# Reshaping a Minibinder for a PadR Family Regulator

Our target is a PadR family transcriptional regulator from a Verrucomicrobiota bacterium: MSLTSIMPPHTPIHRFGKDLTTGSYDLIVLDVLREGPAYGYEIRRRIFTQSRGTIAWQSGTLYRVLGDLERRGLVRSAWQGRRHGRQRHYYRLTSAGQRAWREQRAQWAQFSRAVNALLGL

Our starting binder is a helical miniprotein of 92 residues: EYYKQLKRVEGIFYDMQEELPDPLKIFKKLYKKVVEEGVLDEEGVKLLKTLIDAAEKGKDLNKAISKVFNYLKKNPKKAKAFIKVFNEVLAE

Predicted complex (target, then binder):
Amino acid sequence: MSLTSIMPPHTPIHRFGKDLTTGSYDLIVLDVLREGPAYGYEIRRRIFTQSRGTIAWQSGTLYRVLGDLERRGLVRSAWQGRRHGRQRHYYRLTSAGQRAWREQRAQWAQFSRAVNALLGL
Amino acid sequence: EYYKQLKRVEGIFYDMQEELPDPLKIFKKLYKKVVEEGVLDEEGVKLLKTLIDAAEKGKDLNKAISKVFNYLKKNPKKAKAFIKVFNEVLAE
């Protein structure tokens, strides 16, 4: 896959509401990290490609969400890789993060079906 | 413990270099706030300015990041204030 598969970090056509942002952003990051440890650029790339280009976060957004998740004990980070001053700061789910992912994913599935039914979608 | 928090922030800086030029506005906002709030002395401000110059030119950024964080490791009170300002910039 070429470098052209990495899109500019522009937002999608429409911004999601603040309430959706709070719930969905946590779940999105947890879901990406379920696949294994990743560093920040890699996480942003996974979000963009797995959302079919509809979710393009700026760097500040990701690191704010990661910081919040780490404070809550759902994610932890560590320095990894061979280096002389170039380290990769990897993030991974904790056990609590894996449980939170399962719970939030199930709740999202139920909630989204309920809302879609109300909206005739 | 400030050392763990400082290492996390340092890691974010190294990650952000992979995402240039996108994070450049974050670095510039940080610099402006650091100067406005008097968080760092002349040495720290110069090191941070050098980091921004390196980010704009796309070279020597690893060295510039390392110099800033070595300075902060030697200055715990300044490091605490720097981390607070950085987190405020990210929340914007």

The target site combines helical residues, including Y41, R44, Y63 and E70, with strand residues such as W79, R88 and H89 and loop residues such as Y39 and S59. The binder faces it mainly with helix 1, helped by helices 2 and 5.

Every structure and every effect on binding here comes from computation, not experiment. Each candidate is made from the current lead, the best design so far, and compared with it. Changes are always to the binder.

## R to H at position 8, D to E at position 22

Binder R8, in helix 1, forms a salt bridge with target E70, and binder D22, in helix 2, forms one with target R44. How does a candidate changing both compare with the start?

It probably matches the start, which we keep. Histidine lies against target H89 and hydrogen-bonds to target Y91, perhaps offsetting the lost bridge, while glutamate preserves the other.

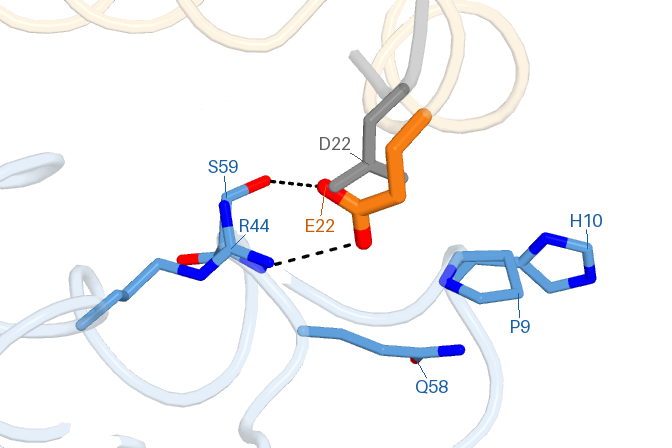
D to E at position 22, with the old side chain gray, the new one orange, and target residues including R44, Q58 and S59 blue. Dashes in these pictures mark polar contacts in a single prediction; a bond that most other predictions lack is treated as absent in the text.

## K to S at position 7, D to E at position 15

In helix 1, binder K7 rests on target W79, and binder D15 on target Y63. Would these changes mature affinity?

No, predicted affinity stays flat, and neither is kept. Serine hydrogen-bonds to target W79, while glutamate reaches target Y39, R88 and the Y41 backbone. Extra polar contacts may only repay the cost of shedding water.

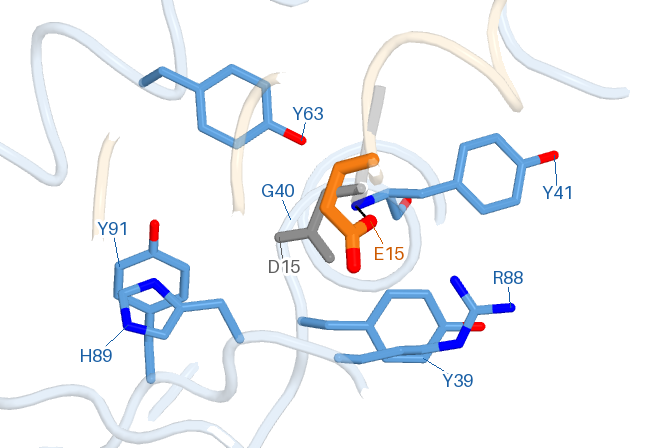
D to E at position 15, with target Y39, Y41, Y63 and R88.

## G to K at position 11

Binder G11, in helix 1, just brushes target W79 and H89. What does lysine here do to the interaction?

The predicted interaction is diminished, so glycine stays. No reliable binding arrangement emerges; possibly the helix passes too close to the target's strands to admit a long side chain.

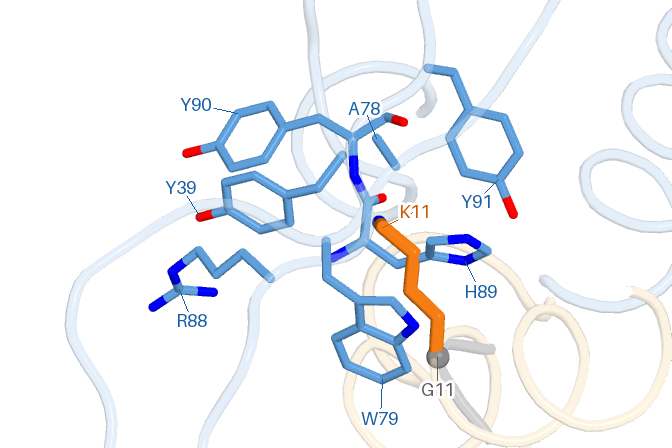
G to K at position 11, laid onto the earlier design's pose beside target W79, H89 and Y91.

## D to W at position 22

Binder D22 pairs with target R44 and hydrogen-bonds to target S59. With tryptophan instead, would the complex be more or less stable?

Less stable, by prediction, and the change is dropped. The binder cannot be placed with confidence, but a bulky ring plausibly fits poorly in this polar corner.

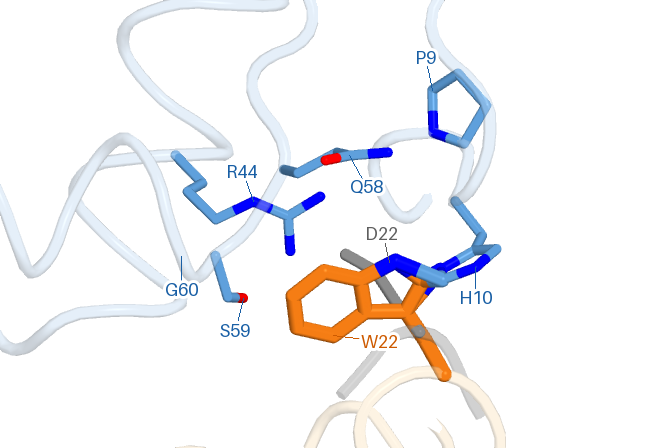
D to W at position 22, with target H10, R44 and S59.

## E to N at position 19

Binder E19, in helix 1, lies against target Y41, bridges to target R44, and hydrogen-bonds to target S59 and Y63. How does asparagine compare?

It probably matches the current lead and is not adopted. Asparagine still touches target Y41 and hydrogen-bonds to target R44. Binder D22 loses its salt bridge, while binder D15 gains a hydrogen bond to target Y63, so the polar network seems to compensate.

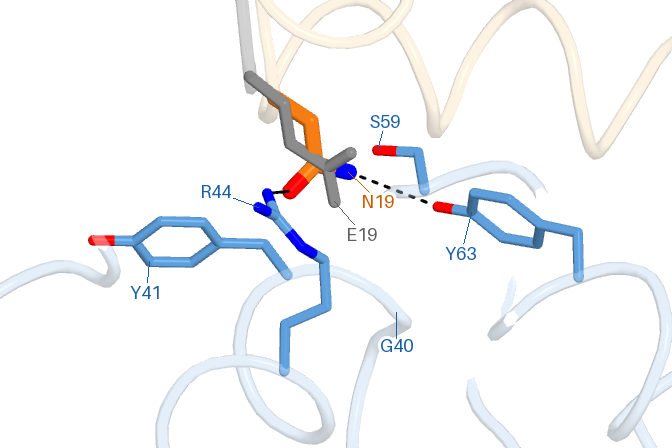
E to N at position 19, with target Y41, R44, S59 and Y63.

## D to S at position 15, I to V at position 26

Binder D15 touches target Y63, and binder I26, in helix 2, touches target S59. Does shrinking both count as affinity maturation?

Yes, predicted affinity improves, and both changes go forward. Serine stays against target Y63, valine only grazes target G60, and binder L90 gains contact with target R64. A small neutral group may sit beside the aromatic ring more comfortably than a charge, though neither change is tested alone.

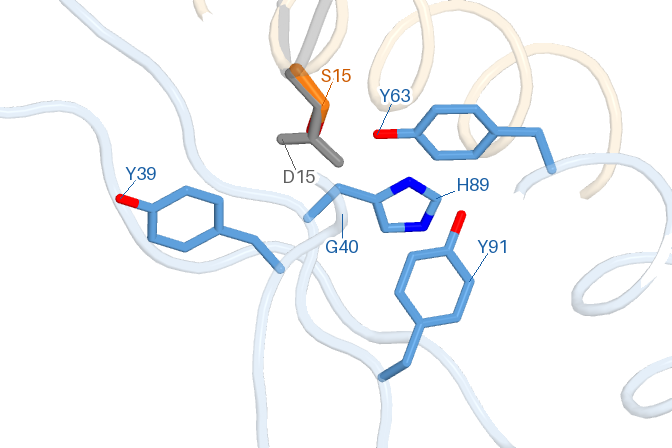
D to S at position 15, with target G40, Y63 and Y91.

## Y to N at position 14, E to D at position 18

In the current lead's helix 1, Y14 contacts target W79 and Q87, while binder E18 touches target Y39 and pairs with target R86. How do these changes alter the interaction?

The modelled interaction is enhanced, and we keep both. Asparagine still meets target W79, and aspartate touches target Y41 and bridges to both R86 and R88 of the target. Binder L90 leaves target R64. The added charge pairing may help, but the credit belongs to the pair.

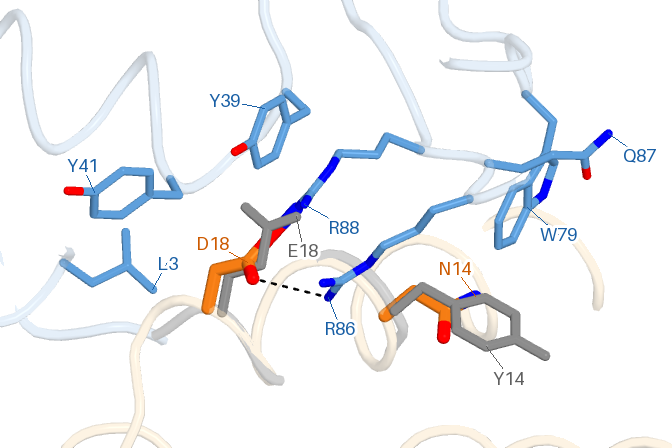
Y to N at position 14 and E to D at position 18, with target Y41, W79, R86 and R88.

## E to A at position 19, A to I at position 91

Binder E19 engages target Y41, R44, S59 and Y63, whereas binder A91, in helix 5, scarcely reaches target R64. Would these changes raise or lower the complex's stability?

It is predicted to be far less stable, with no convincing placement, and both are discarded. Alanine cannot supply glutamate's polar bonds, a likely cost, although isoleucine may contribute.

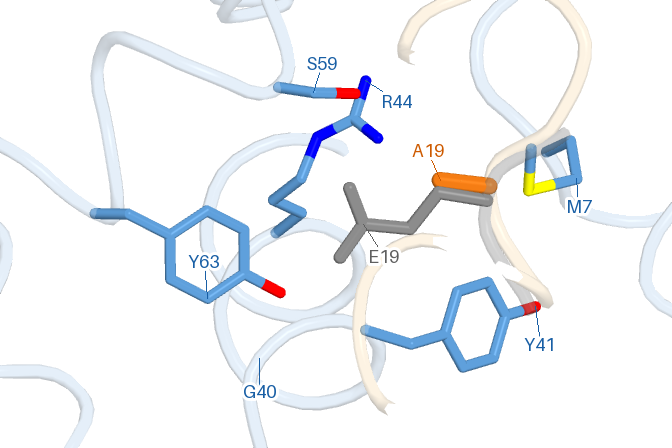
E to A at position 19, laid onto the earlier design's pose beside target Y41, R44 and Y63.

## R to I at position 8

Binder R8 pairs with target E70 and leans on target H89. How does isoleucine fare against the current lead?

It probably outperforms it, and takes over. The binder shifts, setting isoleucine against target E70 and R71. Binder L90 regains target R64, while binder K7 and E10 release target W79 and binder D18 leaves target Y41. Charged side chains have hydrocarbon stems, and covering those may be worth more here than an exposed salt bridge.

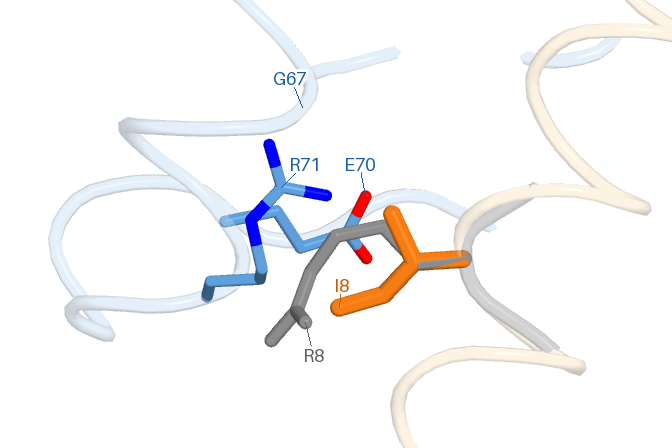
R to I at position 8, with the old binder laid onto the new pose beside target G67, E70 and R71.

## P to M at position 23

Binder P23, in helix 2, only skims target S59. Is methionine an affinity-maturing change?

No, computed affinity is about the same, so proline remains. Methionine finds no lasting partner. Binder D22 settles against target S59 while binder E19 loses a hydrogen bond to the target's Y41 backbone, apparently an even trade.

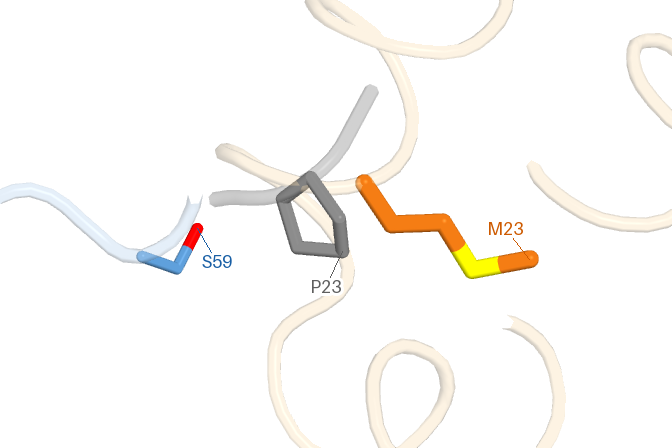
P to M at position 23, with target S59.

## G to L at position 11, E to Q at position 19

Binder G11 lightly touches target H89 and Y91, and binder E19 bonds to target Y41, R44 and Y63. What happens to the interaction when both change?

It is predicted to be greatly diminished, and neither is kept. With no dependable structure we can only infer causes: leucine may crowd the strands, and glutamine gives up the salt bridge. Since neutral asparagine is tolerated at position 19 in the starting design, lost charge may not be the whole explanation.

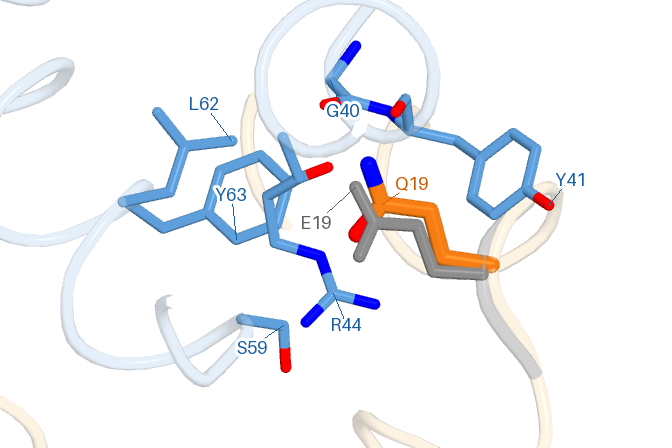
E to Q at position 19, laid onto the earlier design's pose beside target Y41, R44 and Y63.

## S to D at position 15, K to F at position 46

Binder S15 nestles against target Y63, with a backbone hydrogen bond, while binder K46, in helix 3, has no regular target contact. Is this candidate's complex more or less stable?

Far less stable in the prediction, so the current lead stands. Aspartate makes only glancing contacts, and phenylalanine none that persist. Despite some gains elsewhere, binder I8 loses target E70 and R71, and binder N14 loses target W79. Aspartate's charge may unseat helix 1, though an indirect effect of phenylalanine remains possible.

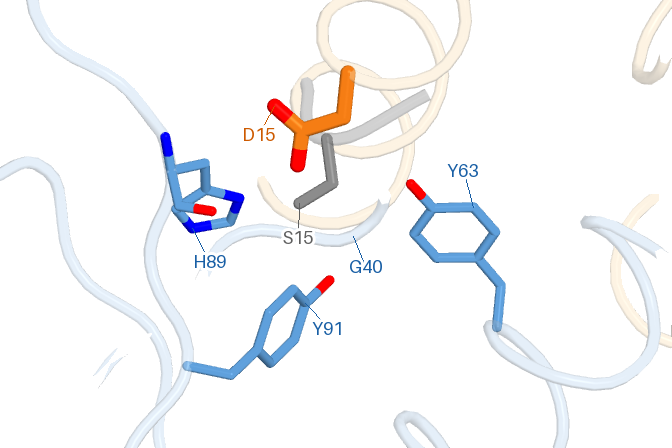
S to D at position 15, with target G40, Y63 and H89.

## Q to V at position 5, I to L at position 12

In helix 1, binder Q5 lies against target R71, and binder I12 against target Y63. How does this candidate measure up?

It probably underperforms the current lead by a wide margin and is set aside. No trustworthy pose emerges, so contacts cannot tell us which change is responsible.

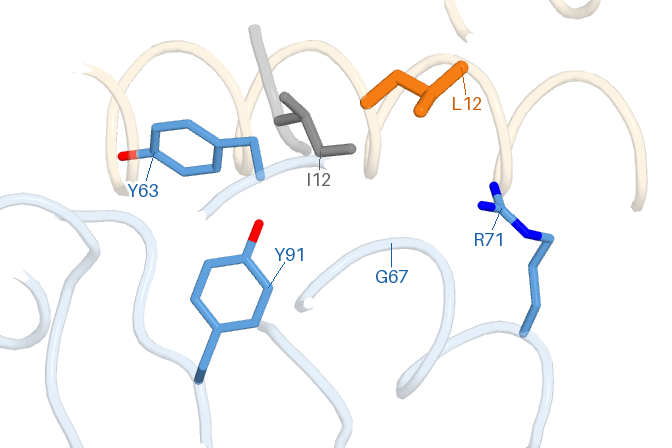
I to L at position 12, laid onto the earlier design's pose beside target Y63, G67 and R71.

## E to H at position 19

Binder E19 bridges to target R44 and hydrogen-bonds to target Y63 and the Y41 backbone. Would histidine mature affinity?

No, predicted affinity erodes sharply, and glutamate stays. The binder's placement becomes uncertain. Histidine's rigid ring probably cannot fit a polar network that accommodates glutamate or, in the starting design, asparagine.

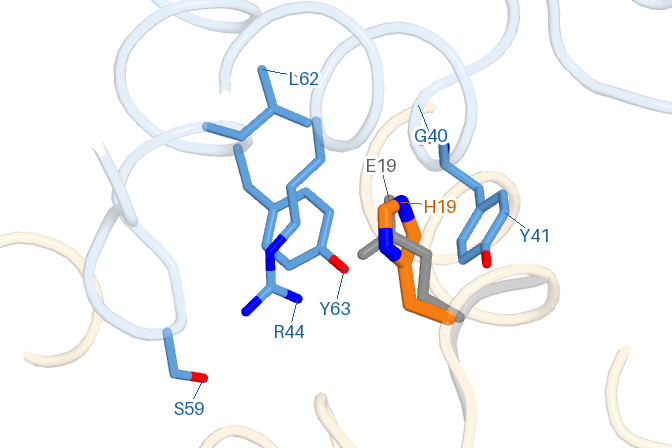
E to H at position 19, with target Y41, R44 and Y63.

## P to M at position 23, V to I at position 26

Binder P23 and V26 make faint contact with target S59 and G60, respectively. How does changing them together affect the interaction?

The computed interaction is enhanced, and both go forward. Methionine still lacks a steady partner, and isoleucine only grazes target G60. Elsewhere, binder I8 gains target G67 and binder S15 bonds to target Y91, while binder E19 and L90 lose some contacts. Methionine alone is neutral, which points to isoleucine or the combination, but the local contacts do not explain the gain.

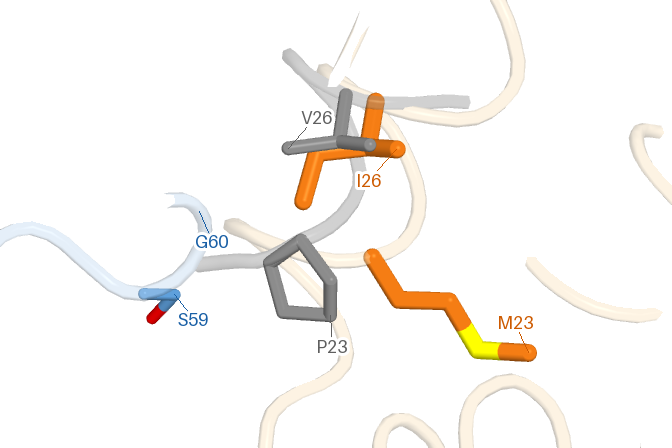
P to M at position 23 and V to I at position 26, with target S59 and G60.

## I to L at position 12, D to S at position 22

Binder I12 rests on target Y63, and binder D22 bonds to target R44 and S59. With both changed, does the complex gain or lose stability?

It is expected to gain, and this candidate becomes the current lead. Leucine spans target Y63 and G67, and serine meets target H10. Binder S15 trades target Y91 for the G40 backbone, and binder M23 reaches target S59. Leucine may cover the surface that the target's glycine leaves open. Its presence here suggests that the earlier loss involves valine at position 5, alone or in combination.

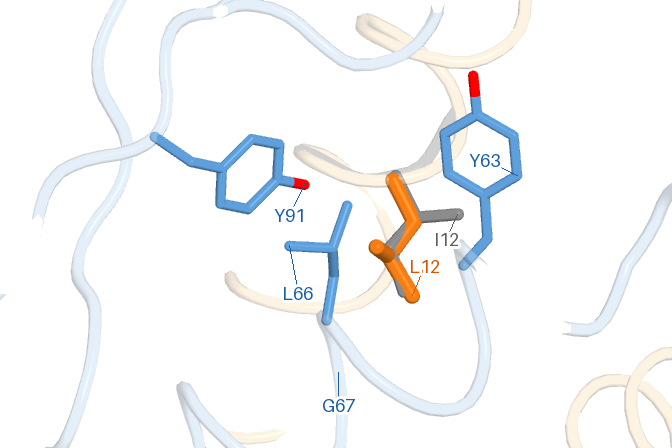
I to L at position 12, with target Y63, L66 and G67.

## N to E at position 14, S to G at position 22

Binder N14 contacts target W79 and H89, and binder S22 contacts target H10. Where does this candidate stand against the current lead?

It probably underperforms, and we keep neither change. Glutamate hydrogen-bonds to target W79 and H89, but glycine hardly reaches the target. Binder S15 loses its bond to target G40, and binder E19 its packing against target Y63. Glycine may loosen helix 2, though the two effects cannot be separated.

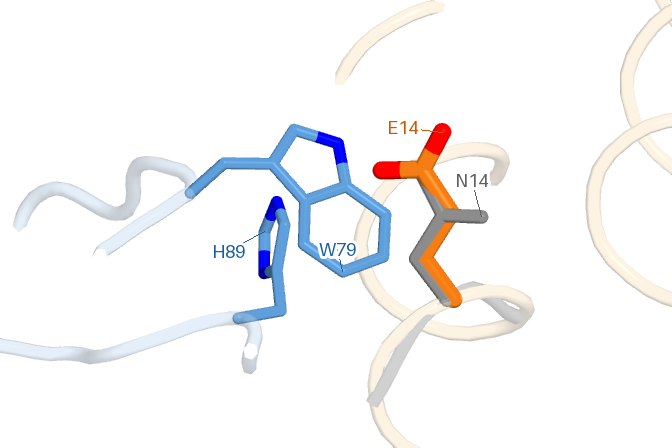
N to E at position 14, with target W79 and H89.

## L to V at position 12, M to F at position 23

Binder L12 covers target Y63 and G67, and binder M23 touches target S59 and Y63. Do these changes mature affinity?

No, modelled affinity falls steeply, and both are dropped. Phenylalanine retains methionine's partners, but valine misses target G67, and binder L90 loses target G60 and Y63. Valine may be too short, or the new ring may displace neighbouring packing.

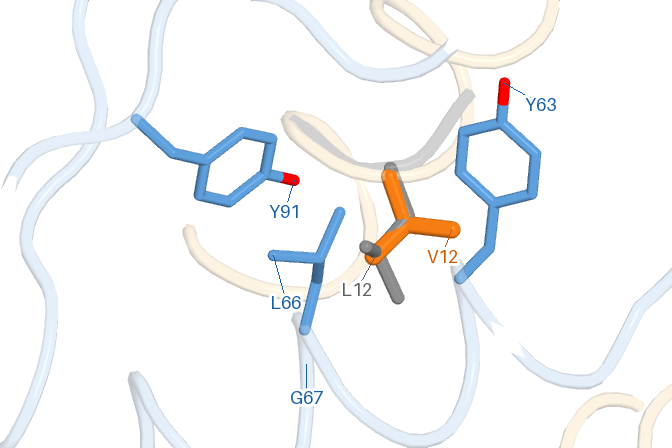
L to V at position 12, with target Y63, L66 and G67.

## L to Q at position 90

From helix 5, binder L90 lies across target G60, Y63 and R64. How does glutamine alter the interaction?

The predicted interaction is greatly diminished, so leucine stays. Glutamine retains only target R64, and binder I26 slips off target S59. A polar amide is probably a poor replacement for leucine's nonpolar surface against glycine and an aromatic ring.

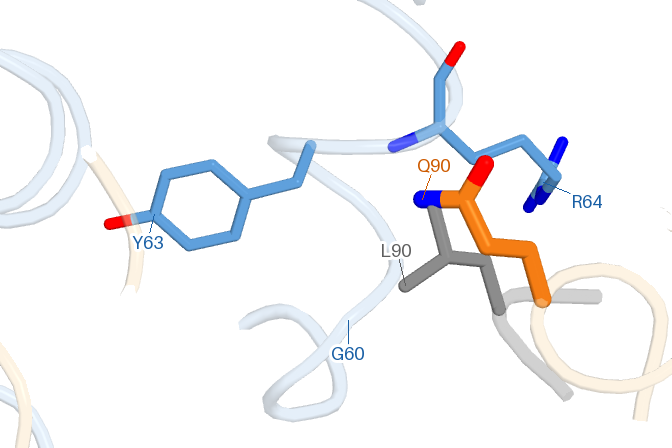
L to Q at position 90, with target G60, Y63 and R64.

## What this target wants from a binder

The overall best design is the candidate that introduces I to L at position 12 with D to S at position 22. It has a confidently modelled interface and is predicted to bind far better than the start. From earlier leads, the binder inherits I8, N14, S15, D18 and M23, while position 26 is back to isoleucine.

Its sequence is: EYYKQLKIVEGLFNSMQDELPSMLKIFKKLYKKVVEEGVLDEEGVKLLKTLIDAAEKGKDLNKAISKVFNYLKKNPKKAKAFIKVFNEVLAE

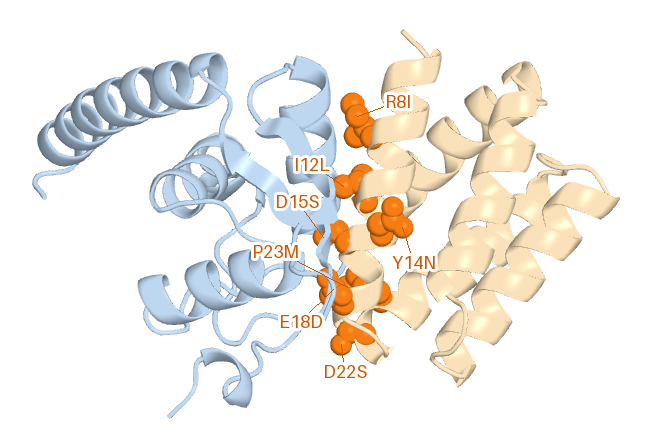
The whole final complex, with the target pale blue, the binder pale orange, and side chains that differ from the start as orange spheres.

The predictions favor nonpolar side chains along the target helix running from G60 to R71. Binder L12, M16, M23 and L90 gather around target Y63, and binder I8 lies against target E70 and R71. Isoleucine at position 8 and leucine at position 90 have the clearest support, because single changes test them.

Beside that patch, the predictions favor glutamate at binder position 19, bonded to target R44 and Y63, with asparagine tolerated in the starting design. They also favor compact polar residues nearby: binder N14 against target W79, binder S15 by target G40, binder D18 paired with target R88, and binder S22 beside target H10. These four preferences come from paired changes and are less certain.

On the binder, the predictions argue against long side chains in place of G11, histidine at position 19, tryptophan at position 22 and glutamine at position 90. More tentatively, they discourage aspartate at position 15 and valine at position 5 or 12. Overall, they favor a close fit around target Y63 over simply adding hydrogen bonds and salt bridges.